Designing a nanobody against a DUF6362 protein

A glutamate juts from a helix of the target, a DUF6362 domain-containing protein from Rhodobacterales, into a cluster of arginines on the starting nanobody. More acidic residues flank it, and a partly hydrophobic patch and a loop lie beyond. Every structure and effect on binding described here is a computed estimate, plausible but never measured.

Target sequence: MTDWTPDLVEERLAEAAFVLKRLPEPRRQGYFSTWPEMVYSFADKVGQEPRPMRVLPSPLAISRMEETLTWTACLEPIDGKIVWMKAHGERWKEICWAVGLQRSAAHQHWQFGISVIALTLNRRRFNRNMSKRRVIELAAGA

Starting binder: DVQLQESGGGLVQAGGSLRLSCAASGSDTDFARMGWWRQAPGKEREFVARILQSGSIRLADSVKGRFTISIDSAENTLALQMNRLKPEDTAVYYCFAFSLSEYWGQGTQVTVSS

This is the structural model for those sequences.
Amino acid sequence: MTDWTPDLVEERLAEAAFVLKRLPEPRRQGYFSTWPEMVYSFADKVGQEPRPMRVLPSPLAISRMEETLTWTACLEPIDGKIVWMKAHGERWKEICWAVGLQRSAAHQHWQFGISVIALTLNRRRFNRNMSKRRVIELAAGA
Amino acid sequence: DVQLQESGGGLVQAGGSLRLSCAASGSDTDFARMGWWRQAPGKEREFVARILQSGSIRLADSVKGRFTISIDSAENTLALQMNRLKPEDTAVYYCFAFSLSEYWGQGTQVTVSS
């Protein structure tokens, strides 16, 4: 069993976004129907980039991406949106505008989102009444 | 196809410093992440540090405050600045990069004498 940390979750989300960007167009379309609306919008932007991939992702990279794409299912929609926008390299200014939050609040939602994912992957319980800060601390201490 | 070449290893006394470099070359040098792992004799390879495309950095607890990781995107080089070295830091240090697959350098020896 892997001991997931928020840092490892962040790493895998960034990897998944990187790999997705380099998939052929038909495979990207097959993944969109299960994602938050904002992730679909990013896939549209990537699909507008004119360049067939000269080197395809390895089978391992694709498998890891497919696993990672399921992780945001445990998040509230706003948290999933922030997590995926950040994984795609969106600037905080863009993220804040898209979700209607100030920078500090959006950042806290992001930290909370990757922390919830880490705790969920480790099959650790946490109290739903906990503050975002407390959940973030719990995931970092695990 | 990608090649990673480490440099900067060597022998140093405890408390000293070394700077490792890793040059990336080849057909695709756009990486999702780059980093350093190390392997001491008789031990498994262990994580040291990594940097994401976003600039996000993670360091192993054992090296926080002593090591700094950076990347020069203009020269396509990854660096690891190692300060206040301890004998426990003695290992072969491997450069690592992830793009569409995993790439590893051949390693560079770092030896920290008491």
């Amino acid at each position: 069993m892997t001991d997931w940390t928020p840092d490892l979750v962040e790493e895998r989300l960034a990897e998944a976004a990187f790999v997705l960007k380099r998939l052929p167009e038909p495979r990207r379309q097959g993944y969109f129907s299960t994602w938050p609306e904002m992730v679909y919008s990013f896939a549209d932007k990537v699909g507008q980039e004119p360049r067939p991939m000269r080197v395809l992702p390895s089978p391992l990279a694709i498998s890891r991406m497919e696993e990672t794409l399921t992780w945001t299912a445990c998040l509230e929609p706003i948290d999933g949106k922030i997590v995926w926008m950040k994984a795609h390299g969106e600037r905080w200014k863009e993220i804040c505008w898209a979700v209607g939050l100030q920078r500090s609040a959006a950042h806290q939602h992001w930290q909370f989102g990757i922390s919830v994912i880490a705790l969920t992957l480790n099959r650790r319980r946490f109290n739903r009444n906990m503050s975002k800060r407390r959940v973030i601390e719990l995931a970092a201490g695990a | 196809d990608v090649q990673l070449q480490e440099s900067g290893g060597g022998l140093v006394q405890a408390g000293g410093s070394l700077r490792l470099s890793c040059a990336a070359s080849g057909s695709d040098t756009d990486f999702a992440r780059m980093g350093w792992w190390r392997q001491a004799p008789g031990k498994e390879r262990e994580f040291v540090a990594r940097i994401l495309q976003s600039g996000s950095i993670r360091l192993a607890d054992s090296v926080k405050g002593r090591f700094t990781i950076s990347i020069d995107s203009a020269e396509n080089t990854l660096a690891l600045q190692m300060n206040r070295l301890k004998p426990e830091d003695t290992a072969v240090y491997y450069c690592f990069a992830f793009s569409l697959s995993e790439y590893w350098g051949q390693g560079t020896q770092v030896t920290v004498s008491s």

Numbering runs sequentially along each chain, not by an antibody scheme. The glutamate is target E11, which forms salt bridges with binder R33 in CDR1 and R50 and R58 in CDR2. Binder D30 pairs with target R22, and binder A32 rests on target F18. In CDR3, F98 lies against the target's helices and L100 against its loop. Each mutant is made from, and compared with, the current lead, initially this starting design.

T29F/R33I is predicted to impair binding severely. Binder T29 has no lasting contact, but R33 bridges target E11 and E15, which isoleucine cannot do. The mutant has no reliable placement on the target. Lost charge pairing is a likely cause, though the two mutations cannot be separated.

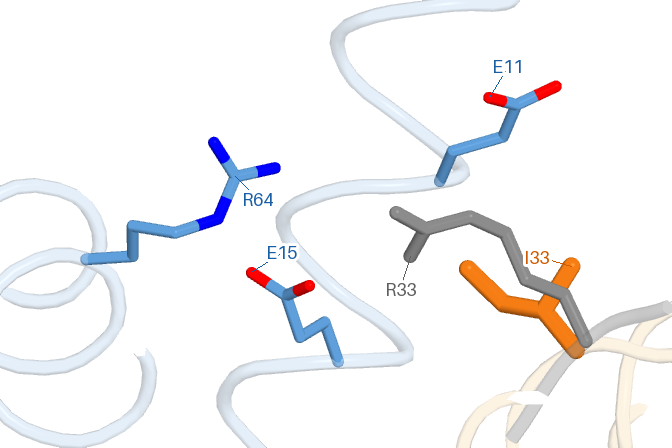
R33I beside target E11, E15 and R64, with the old side chain gray, the new one orange and target residues blue. Throughout, dashed lines are the polar contacts of just the one model drawn; only those that persist from model to model count as bonds in the text.

A32V/R33Y/G55R is much less likely to bind, by the model. It enlarges the side chain facing target F18, removes the salt bridges of binder R33, and puts a charge where glycine made no steady contact. With no dependable pose, the blame cannot be assigned.

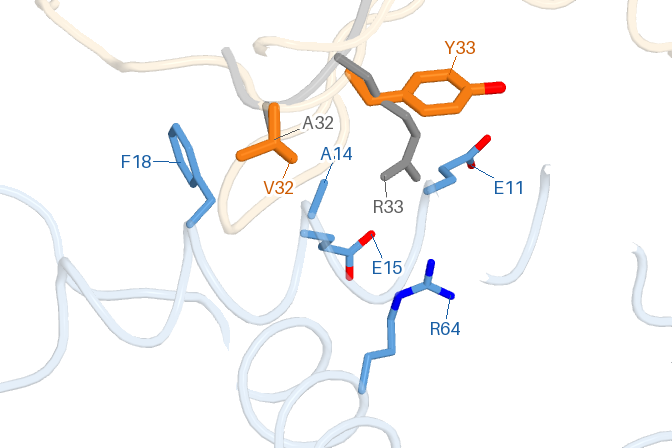
R33Y and A32V, overlaid on the earlier pose, near target E11, E15 and F18.

For R50E/R58T, the predicted effect is strongly negative. Both binder arginines pair with target E11, and R58 also lies against target D7. The model finds no convincing complex, plausibly because an acid and a short neutral residue now face an acidic surface.

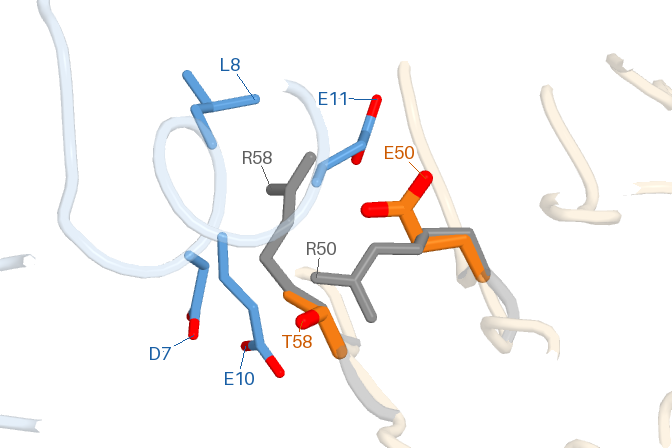
R50E and R58T, overlaid on the earlier pose, near target D7, L8, E10 and E11.

R33E/S56L is predicted to destabilize the complex greatly. The charge facing target E11 and E15 is reversed, and the binder hydroxyl that bonds to target E10 disappears. Repulsion is a reasonable inference, but the mutant's placement is too uncertain to show it.

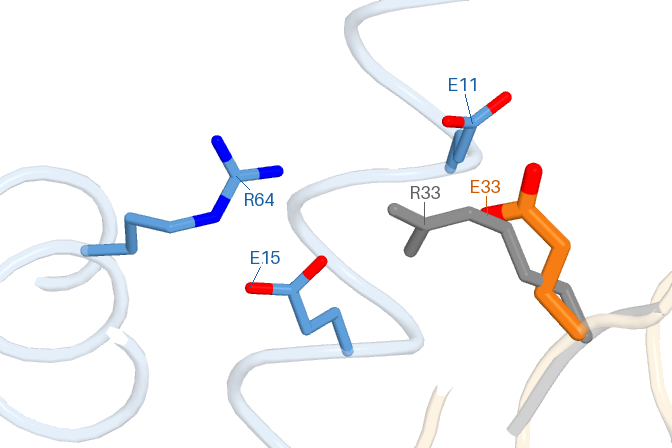
R33E, overlaid on the earlier pose, near target E11, E15 and R64.

T29S/R33Y/S101D is predicted to bind better and becomes the current lead. Binder Y33 replaces the salt bridges to target E11 and E15 with hydrogen bonds. It also bonds to target R64, whose positive charge sat close to the old arginine, so a neutral hydroxyl may suit this mixed-charge spot. Binder D101 settles against target S58 and binder E102 against target L60, while binder Q53 loses its packing with target F18 and binder S29 stays uninvolved. No mutation earns the credit alone, and the earlier loss with R33Y shows that its companions matter.

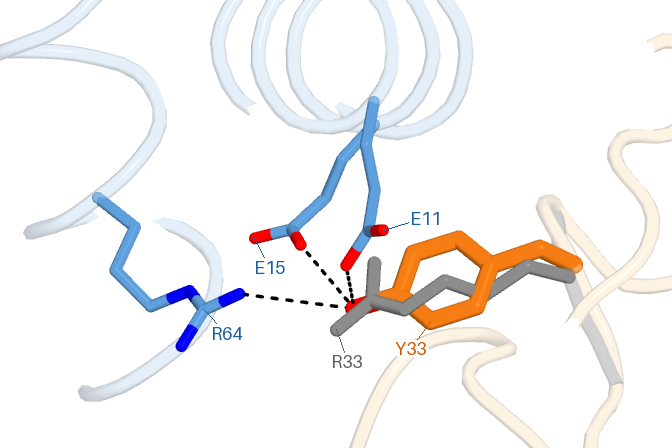
R33Y among target E11, E15 and R64.

L52V/E102K is predicted to bind far worse. In the current lead, binder L52 lies against target E10 and E11, and binder E102 against target L60. Valine's shorter reach or the reversed charge could be responsible, but no trustworthy pose is available to tell.

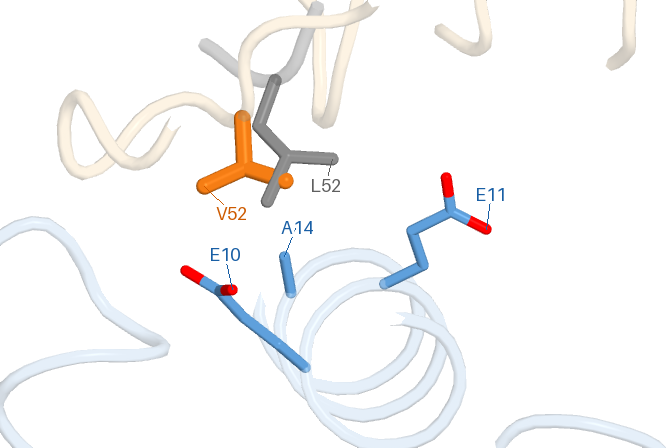
L52V beside target E10, E11 and A14.

The predicted effect of D30E/F31Q is strongly negative. Binder E30 keeps the contacts with target F18 and R22 and even adds a salt bridge to target R51, while binder position 31 only grazes F18 either way. The contacts do not explain the loss. Perhaps F31 supports the shape of CDR1.

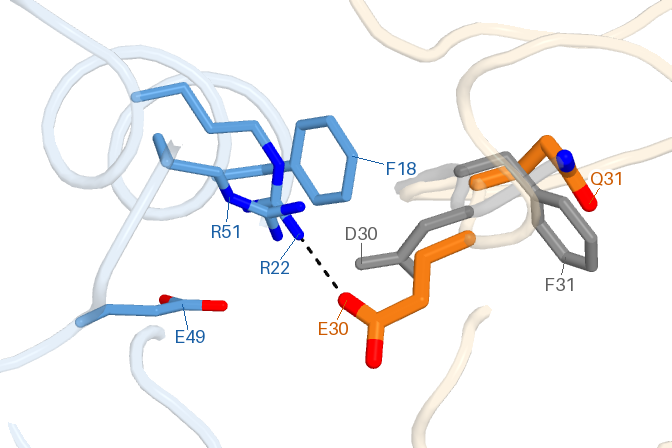
D30E and F31Q near target F18, R22, E49 and R51.

S99G/D101K is predicted to improve binding, and both mutations join the current lead. Binder G99 skims target F18 as serine did, and binder K101 touches target S58 less than aspartate did. Packing also fades between binder D30 and target F18, and between binder L52 and target E11. These contacts do not account for the gain, although glycine might let CDR3 adopt a more comfortable backbone shape.

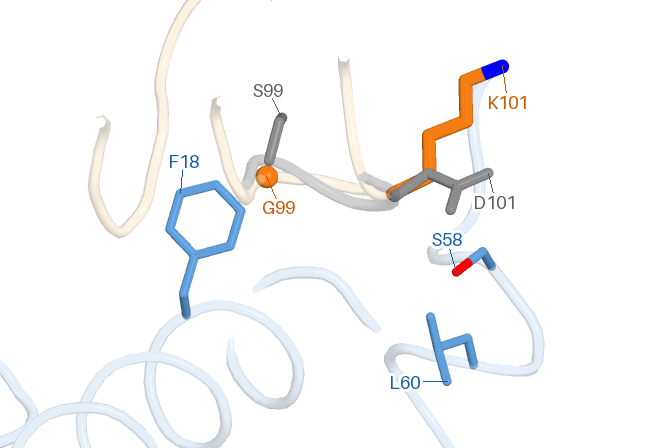
D101K and S99G near target F18, S58 and L60.

D30N/L52Y is predicted to impair binding greatly. Binder Y52 spreads from target E10 onto E11 and A14, but neutral N30 gives up the salt bridge to target R22. Binder R58 lets go of target L8 and E11, and binder S56 switches from target E10 to K86. The ring may displace its CDR2 neighbours, and a new salt bridge from binder E102 to target R64 apparently fails to compensate.

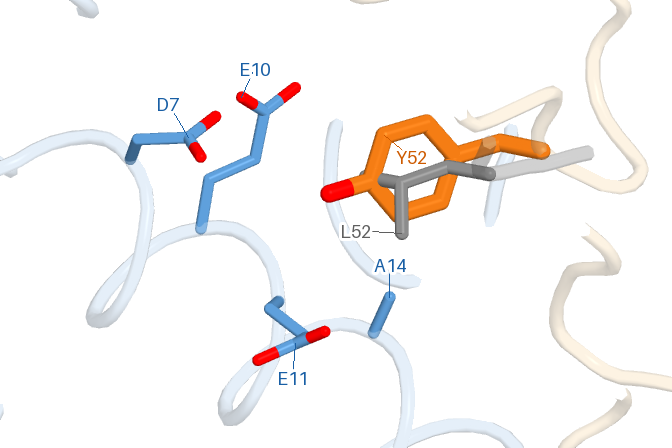
L52Y beside target D7, E10, E11 and A14.

By the model, F31Y/L52Y/L100K is far less likely to bind. Binder L100 normally nestles against target R22, V55 and P57, so lysine would bring a charge beside an arginine and nonpolar groups. The tyrosines add bulk near target F18 and E10. Any of these could contribute, and no credible pose emerges.

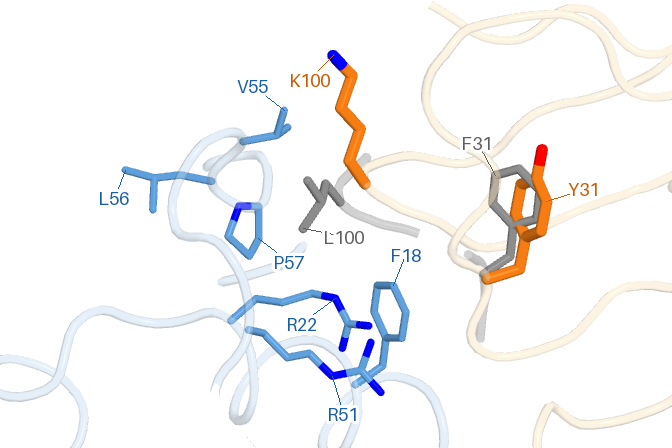
L100K and F31Y near target F18, R22, V55 and P57.

D28N/F98G/L100M is predicted to bind worse. Binder M100 adds target F18 and V19 to leucine's contacts, and binder N28 reaches target V55. However, glycine at binder position 98 abandons target E15 and A61, and binder Y33 loses its hydrogen bonds to E11 and E15. The missing ring may cost more than the packing gained here and elsewhere returns.

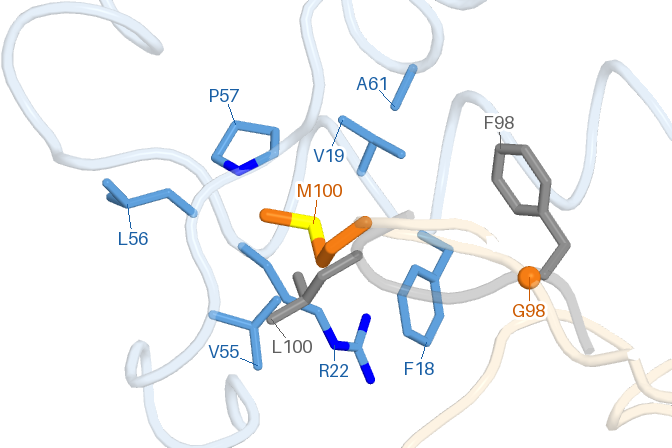
L100M and F98G near target F18, V19, R22, V55, P57 and A61.

Y33F/L100I is predicted to destabilize the complex sharply. Binder F33 still lies against target E11 and E15 but has no hydroxyl to bond with them. Binder I100 keeps the backbone hydrogen bond to target S58 yet loses target P57, and binder E102 leaves target L60. The hydroxyl is a likely factor, though isoleucine's different branching may also matter.

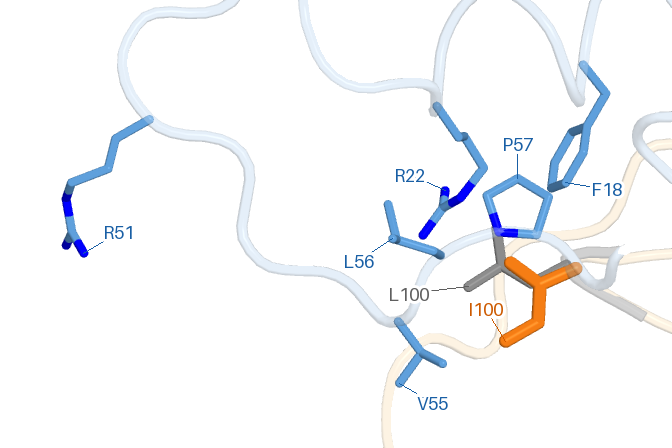
L100I beside target R22, V55, L56 and P57.

D28I/Y33T has a large negative predicted effect. Binder position 28 loses only a glancing touch on target R51, whereas T33 scarcely reaches target E11 and E15. The salt bridge from binder D30 to target R22 also goes, despite some new packing nearby. A hydroxyl seems useful here only on a side chain long enough to deliver it.

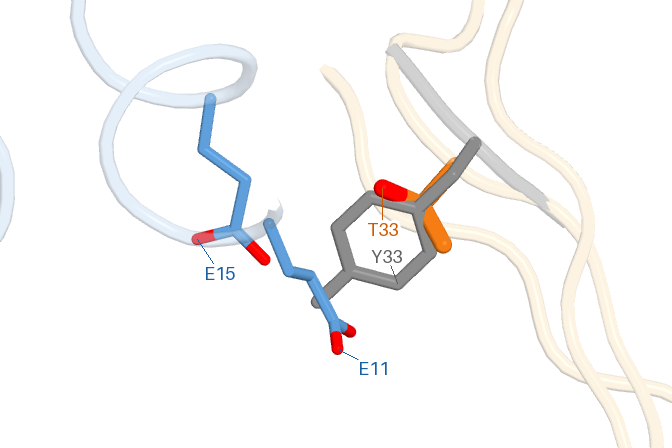
Y33T beside target E11 and E15.

R50E/L100Y is predicted to bind much worse. Binder Y100 preserves leucine's contacts and adds target L56. Binder E50, however, sets a negative charge beside target E11, sacrificing arginine's salt bridge there and its hydrogen bond to the backbone of target D7. Binder Y33 also loses its bond to E11. Repulsion would fit both mutants carrying R50E, although neither isolates it.

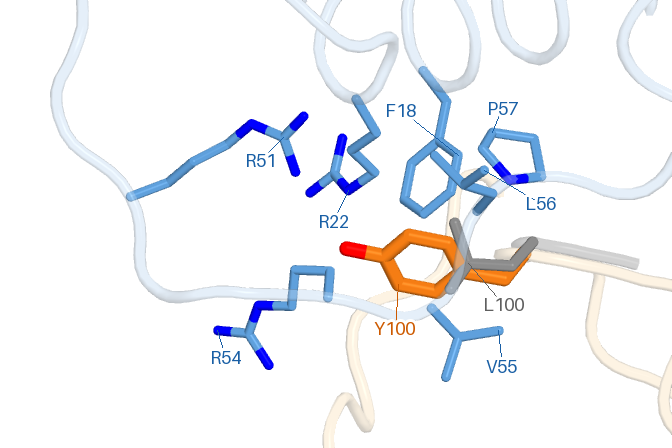
L100Y beside target R22, V55, L56 and P57.

For D30T/F98L, the predicted effect is negative. Binder T30 cannot form the salt bridge to target R22, and binder L98 retains target E15 but misses A61. Binder Y33 also loses its hold on E15. Since Y33 suffers in both mutants that replace F98, the ring may help keep it seated.

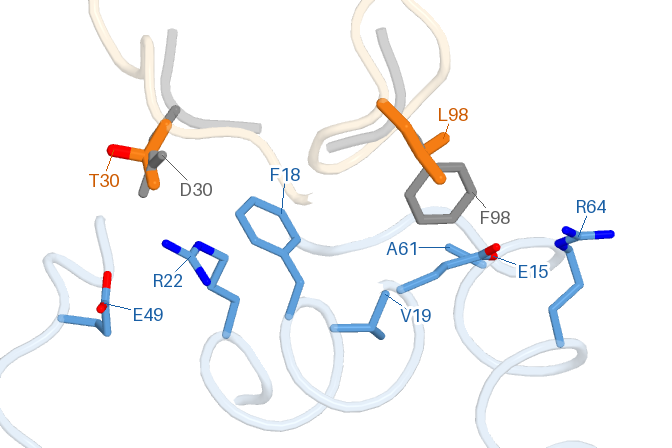
F98L and D30T near target E15, F18, R22 and A61.

S56H/R58Y is much less likely to bind, according to the model. Rings replace the binder serine that bonds to target E10 and the arginine that lies along target D7 and L8 while pairing with E11. No reliable complex results, possibly through crowding and lost charge attraction.

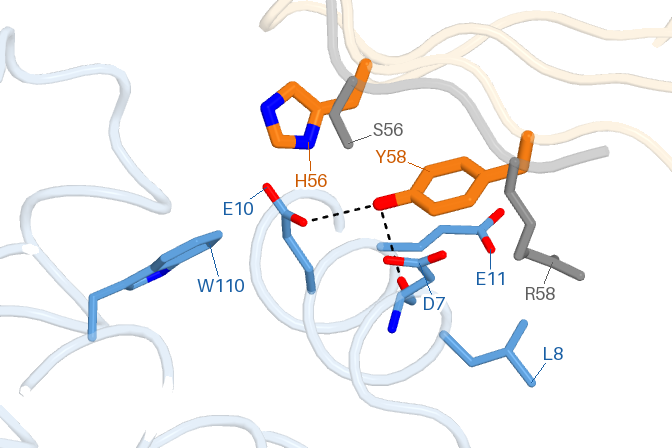
R58Y and S56H near target D7, L8, E10 and E11.

A32T/Q53W is predicted to impair binding severely. Binder A32 sits against target F18, which binder Q53 only brushes. Both replacements are larger and may not fit around that ring, but the mutant's position is too uncertain to confirm this.

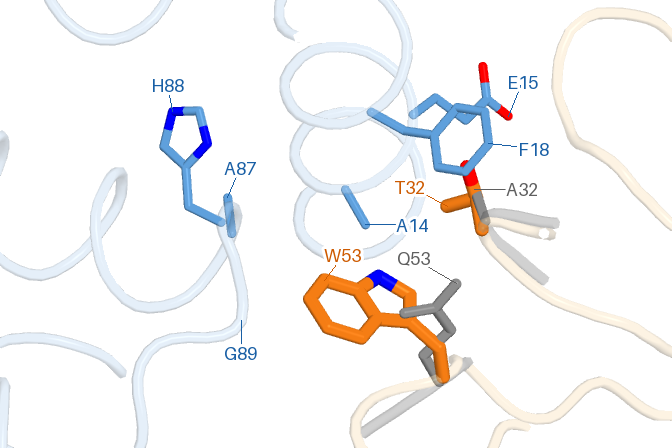
A32T and Q53W near target A14, E15, F18 and H88.

S29T/Y33T/G99S is predicted to destabilize the complex greatly. Binder T29 remains out of contact and S99 gains packing against target F18, but binder T33 loses tyrosine's hydrogen bonds and packing with target E11 and E15. As in the other Y33T mutant, short reach is a likely cause, though the two reversions may contribute.

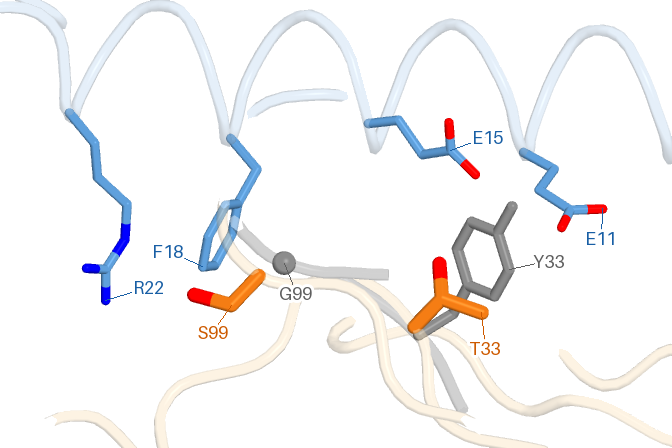
Y33T and G99S near target E11, E15, F18 and R22.

The best design overall is T29S/R33Y/S99G/S101K relative to the start. It is predicted to bind far better than the starting nanobody, with a confidently modelled interface.

Final binder: DVQLQESGGGLVQAGGSLRLSCAASGSDSDFAYMGWWRQAPGKEREFVARILQSGSIRLADSVKGRFTISIDSAENTLALQMNRLKPEDTAVYYCFAFGLKEYWGQGTQVTVSS

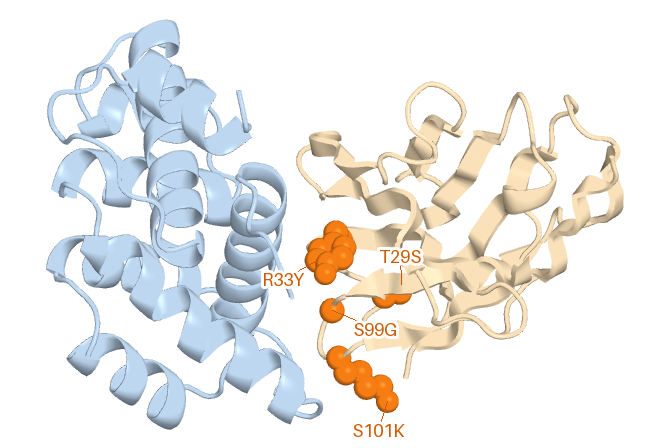
The final complex, with the target pale blue, the binder pale orange and side chains that differ from the start as orange spheres.

The predictions favor a binder that meets the target's acidic helix with positive charges and hydrogen bond donors. Binder R50 and R58 pair with target E11, binder S56 bonds to target E10 with L52 packed alongside, and binder Y33 carries a hydroxyl out to target E11 and E15. Further along, they favor an acid at binder position 30 for target R22, a small residue at 32 against target F18, and an aromatic ring at 98 over target E15 and A61. Binder position 100 suits a hydrophobic side chain such as leucine against target V55 and P57, with its backbone bonded to target S58. Binder G99 and K101 are favored as a pair despite little direct contact.

Because every mutant combines mutations, these preferences are inferences. The predictions argue against acids facing target E11, short or purely nonpolar residues at binder position 33, added bulk in CDR2, and extra packing bought at the expense of the polar network around the target's glutamates.